# Shaping a nanobody against an AsnC family protein

Our target is an AsnC family protein from Rhodobacterales, possibly just one domain of it.

Here is its sequence: MRATFVQLRCKPGQTYKVAEQIMLKELHSELYSTSGDWDLLIKLYIPEDQDIGKFINEMLVDVAGVERSLTTLTFKAF

And here is our starting binder, a nanobody: QVQLVESGGGLVQAGGSLRLSCAASGILSRNLLWAWYRQDPGKQRALVARIFFLGSITYDDSVKGRFTISRDNAKNTVHLQMNSLKPEDTAVYYCNALRLKNLKDYWGQGTQVTVSS

The site combines helical residues K25, K54, F55 and E58, strand residues S29 and Y45, and loop residues M1, E26 to H28, P47 and D49 to D51. Numbering runs sequentially along each chain, with no antibody scheme.

Every structure and binding effect we will see comes from calculation, not experiment. Each mutant changes the binder and is compared with the current lead, the best design up to that point.

## 1. F52→Y

We begin in CDR2, where F52 rests against the target's Q50. Tyrosine here is predicted to be damaging, and no reliable complex emerges. Only a hydroxyl has been added, so perhaps there is no room or polar partner for it.

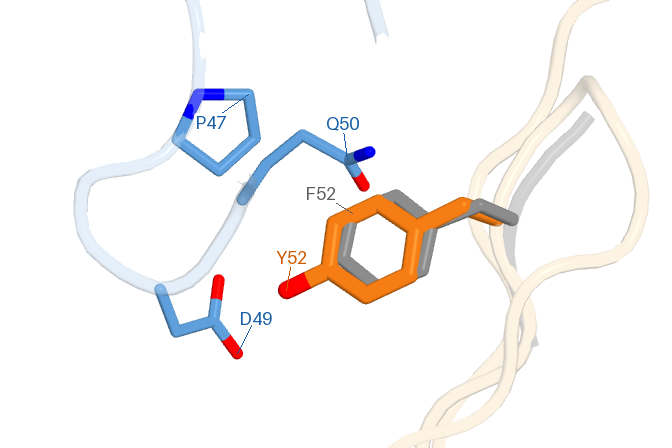
F52→Y, overlaid on the earlier pose, with the old side chain gray, the new one orange, and target P47, D49 and Q50 blue. Dashes in these pictures mark polar contacts in a single prediction; the text follows the consensus of the predictions, so the two can differ.

## 2. L33→I/R99→L

L33, in CDR1, touches the target's P47, while R99, in CDR3, forms a salt bridge with its E26. Computed binding goes down, and the pose becomes uncertain. Leucine cannot pair with a carboxylate, but the reshaped side chain at 33 could also be responsible.

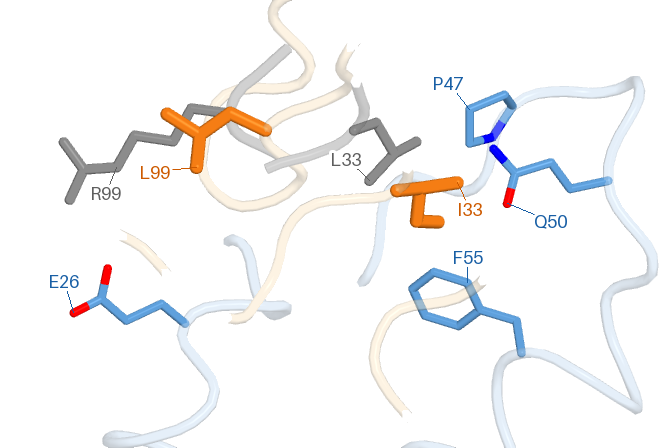
L33→I/R99→L near target E26, P47, Q50 and F55.

## 3. L54→I/L100→S/L103→Y

Now consider three leucines. L54 in CDR2 meets the target's E58; in CDR3, L100 covers target P47 and F55, and L103 meets target M1 and Y45. This mutant is predicted to bind more weakly, with no dependable placement. Serine gives up hydrophobic surface, a plausible cost that we cannot separate from the other changes.

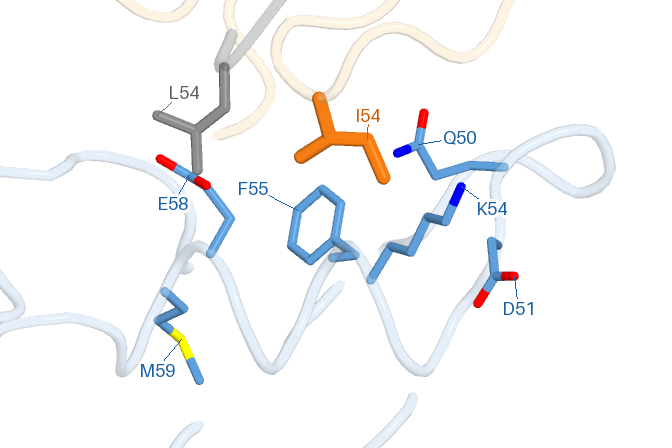
L54→I near target Q50, K54, F55 and E58.

## 4. F52→L/L103→R

F52 leans on the target's Q50, and L103 on its M1 and Y45. The pair of changes is predicted to be advantageous, and this becomes the current lead.

L52 keeps Q50 and also reaches target F55 and E58, so the smaller side chain may nestle closer to the helix. R103 retains M1 and Y45, presumably through its long hydrocarbon stem. Either change could supply the gain.

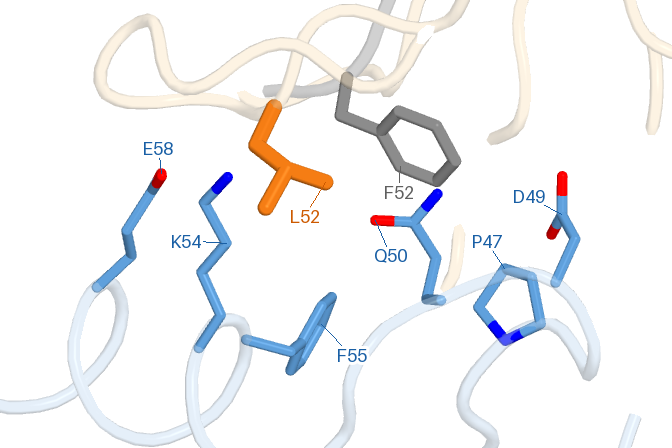
F52→L near target Q50, F55 and E58.

## 5. L33→I/R103→K

L33 sits against the target's P47, and R103 against its M1 and Y45. With isoleucine and lysine, computed binding goes down.

I33 shifts to target F55, and K103 keeps arginine's partners. Binder F53 and I57 gain backbone hydrogen bonds to target E58 and K54, respectively, while binder N31 leaves target L27. These mixed shifts offer no clear explanation.

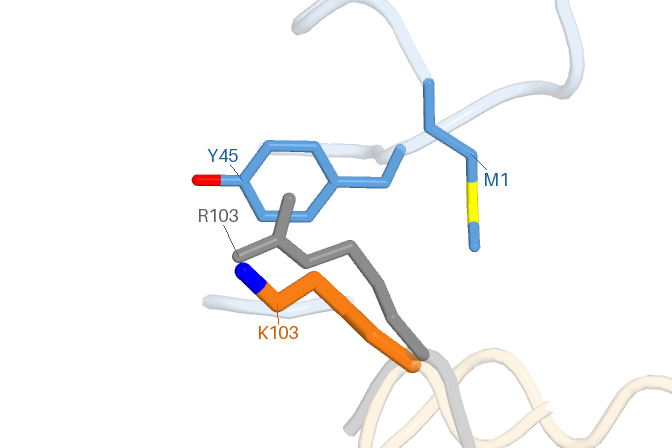
R103→K beside target M1 and Y45.

## 6. S29→V/R103→G

The binder's S29, in CDR1, only grazes target E26, whereas R103 lies on target M1 and Y45. We get weaker predicted binding and no trustworthy pose. Glycine removes the side chain and may loosen CDR3, although valine could contribute too.

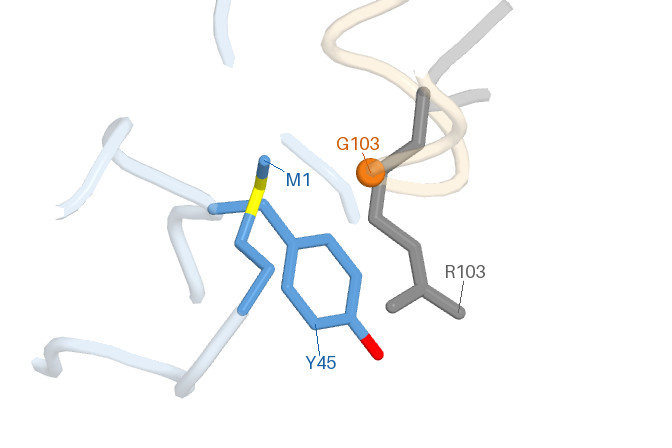
R103→G beside target M1 and Y45.

## 7. N31→D/L52→F/L100→Y

In CDR1, N31 hydrogen-bonds to the backbone of target K25 and touches K25 and L27. L52 meets target Q50, F55 and E58, and L100 meets target L27, P47 and F55.

The combination is predicted to be severely damaging, leaving the binder without a settled position. Aspartate brings a negative charge near the target's E26, and the two rings may crowd the interface, but we cannot apportion the loss.

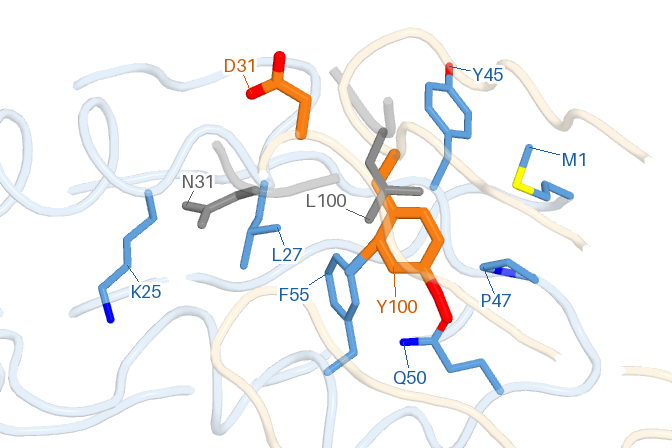
L100→Y and N31→D near target K25, L27, P47 and F55.

## 8. R50→K/L100→R

R50, in CDR2, forms a salt bridge with the target's D49 and touches its Q50. L100 occupies the patch of target L27, P47 and F55. Computed binding goes down sharply, and no convincing complex remains. A charge on that greasy patch is probably costly, and lysine may also pair less well with D49.

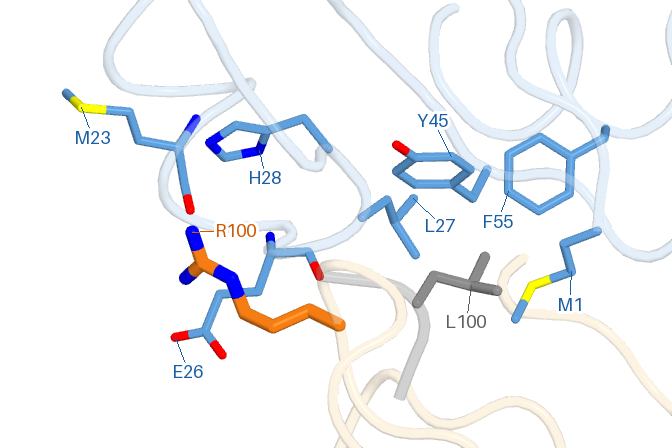
L100→R, overlaid on the earlier pose, near target L27, Y45 and F55.

## 9. L52→Q/I57→W

Both positions are in CDR2: L52 contacts target Q50, F55 and E58, and I57 just brushes target K54. The mutant is predicted to bind more weakly.

Q52 keeps Q50 and hydrogen-bonds to the backbone of target D49, but leaves the helix. W57 finds no lasting partner. Elsewhere contacts come and go, with binder F53 losing target M59 and binder S56 its hydrogen bond to E58. The new polar bond may not repay the lost packing.

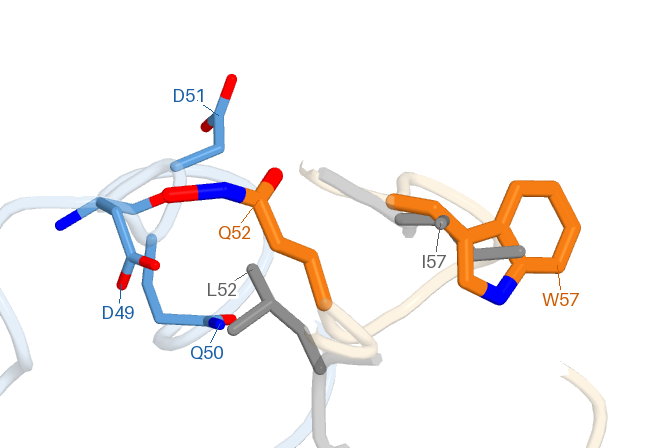
L52→Q/I57→W near target D49, Q50 and D51, with the previous binder overlaid on the new pose.

## 10. R103→A

Here R103, resting on the target's M1 and Y45, changes alone. Alanine is predicted to be damaging, and the pose is no longer reliable. A methyl group probably covers too little of these two residues.

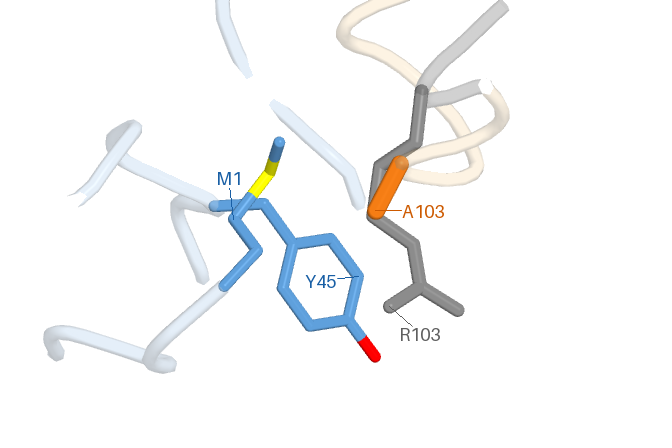
R103→A beside target M1 and Y45.

## 11. F53→M/R99→H

F53, in CDR2, spreads across target L27, F55, E58 and M59, while R99 pairs with target E26. Predicted binding is much weaker, with no credible arrangement of the chains. Methionine lacks the broad aromatic face, and histidine is shorter than arginine and mostly neutral. Either loss might matter.

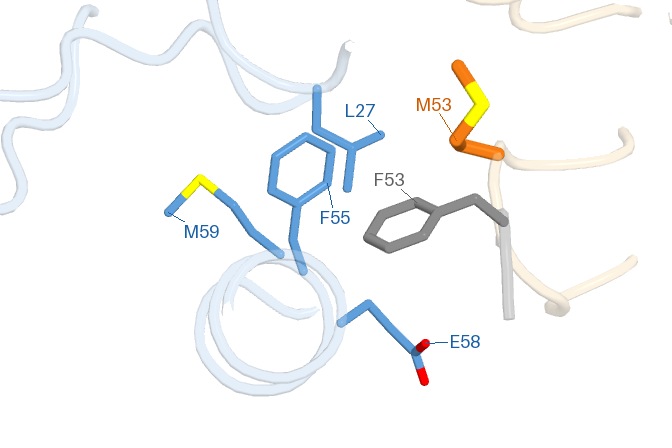
F53→M near target L27, F55, E58 and M59.

## 12. L54→Y

The binder's L54 lies against target E58 and hydrogen-bonds to it through the backbone. With tyrosine, computed binding goes up, and we have a new current lead.

Y54 packs against both K54 and E58 of the target. The backbone bond disappears, as do binder L52's contact with F55 and binder S56's bond to E58. The gain belongs to this single change, probably because a broad ring lies well along those long, charged side chains.

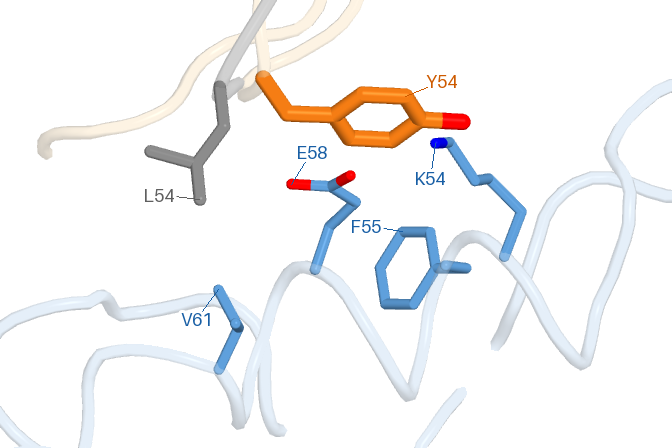
L54→Y near target K54, F55, E58 and V61.

## 13. N31→T/L33→D/L100→I

N31 bonds to the target's K25 backbone and touches its L27. L33 skims target P47 and Q50, and L100 sits on target P47 and F55. Together, the changes are predicted to be damaging.

T31 preserves both contacts, D33 hydrogen-bonds to Q50, and I100 trades P47 for L27. Binder Y54 moves from target E58 to D51, and binder R103 picks up P47. Isoleucine's branching may fit less well, but the contacts single out no cause.

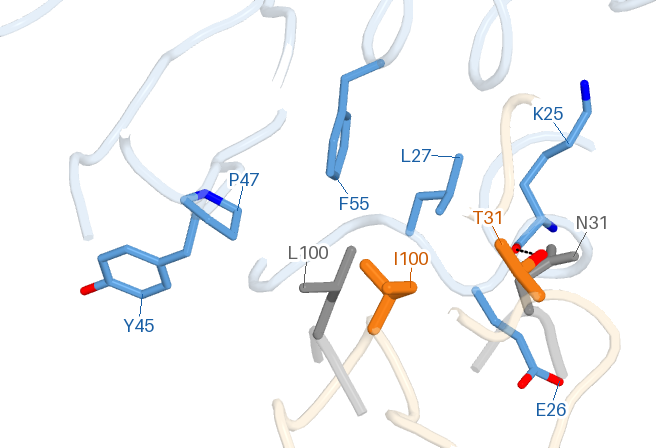
L100→I and N31→T near target K25, L27, P47 and F55.

## 14. N31→A/K101→R

N31 again starts with its bond to target K25 and its contact with L27. K101, in CDR3, lightly touches the target's E26, H28 and S29. Computed binding goes down.

R101 packs against H28 and hydrogen-bonds to it, while A31 has no persistent contact. In this setting, the gain at H28 may not offset what CDR1 gives up.

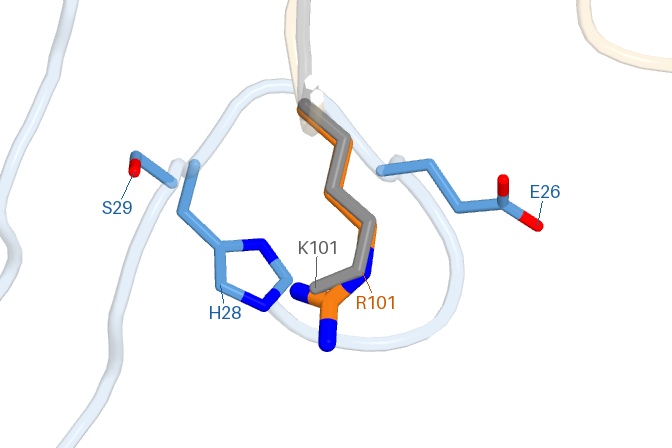
K101→R near target E26, H28 and S29.

## 15. L28→T/L33→D

In CDR1, the binder's L28 has no stable partner, and L33 barely reaches target P47 and Q50. This mutant is predicted to bind more tightly and becomes the current lead.

T28 grazes target E26, and D33 hydrogen-bonds to Q50, whose amide suits a carboxylate. Binder Y54 adds packing against target Q50 and F55 and a hydrogen bond to the D51 backbone. D33 made the same bond in mutant 13, where predicted binding fell, so the accompanying changes evidently matter.

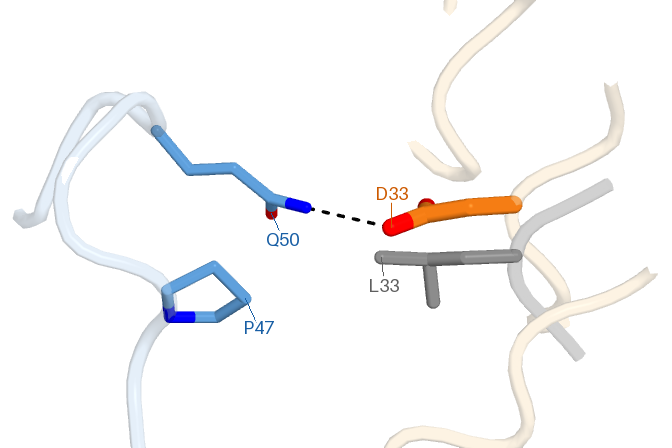
L33→D near target P47 and Q50.

## 16. N31→A/R103→P/D105→E

N31 holds the target's K25 backbone and touches its L27. R103 covers target M1 and Y45, and D105, also in CDR3, has no regular contact. The set is predicted to be advantageous, and we carry it forward.

A31 keeps L27, P103 keeps M1 and Y45, and E105 still has no steady partner. Through their backbones, binder R30 and N102 gain hydrogen bonds to target E26 and S29, respectively. Binder R99 loses its salt bridge, and Y54 leaves F55. Proline may stiffen CDR3 while supplying a ring for packing, but no change is isolated here.

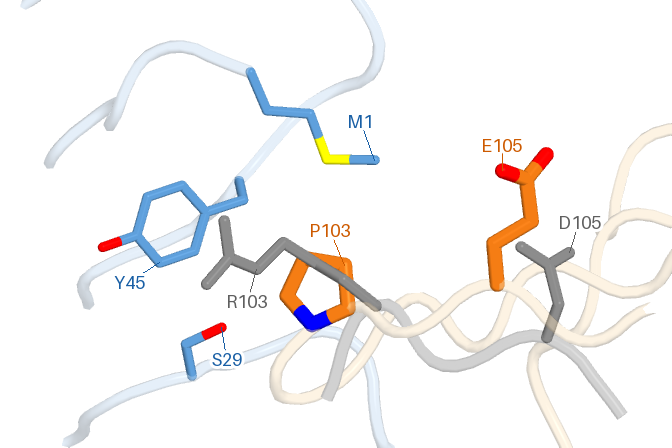
R103→P/D105→E near target M1, S29 and Y45.

## What this target asks of a binder

Mutant 16 is our best design. It differs from the start by L28→T/N31→A/L33→D/F52→L/L54→Y/L103→P/D105→E and is predicted to bind far more tightly, with a confidently modelled interface.

Here is its sequence: QVQLVESGGGLVQAGGSLRLSCAASGITSRALDWAWYRQDPGKQRALVARILFYGSITYDDSVKGRFTISRDNAKNTVHLQMNSLKPEDTAVYYCNALRLKNPKEYWGQGTQVTVSS

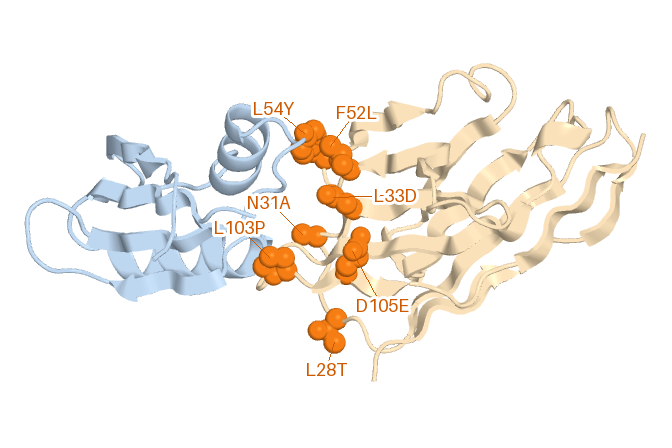
The final complex, with the target pale blue, the binder pale orange, and side chains that differ from the start as orange spheres.

The predictions favor a hydrophobic center, with binder F53 and L100 covering target L27 and F55, and L100 also reaching P47. Beside it, they favor leucine at binder position 52 and tyrosine at 54, the latter lying along the target's helix. Position 103 seems to need enough nonpolar surface for target M1 and Y45, as proline or arginine's stem provides.

Around the edge, the favored design pairs binder R50 with target D49 and binder D33 with target Q50, and makes backbone hydrogen bonds to target E26 and S29. The original polar contacts of binder N31 and R99 appear dispensable in that setting.

The clearest changes to avoid are tyrosine at 52 and alanine at 103, each predicted to be damaging alone. Replacing R50, F53 or L100 also looks risky, though that evidence comes only from combined changes.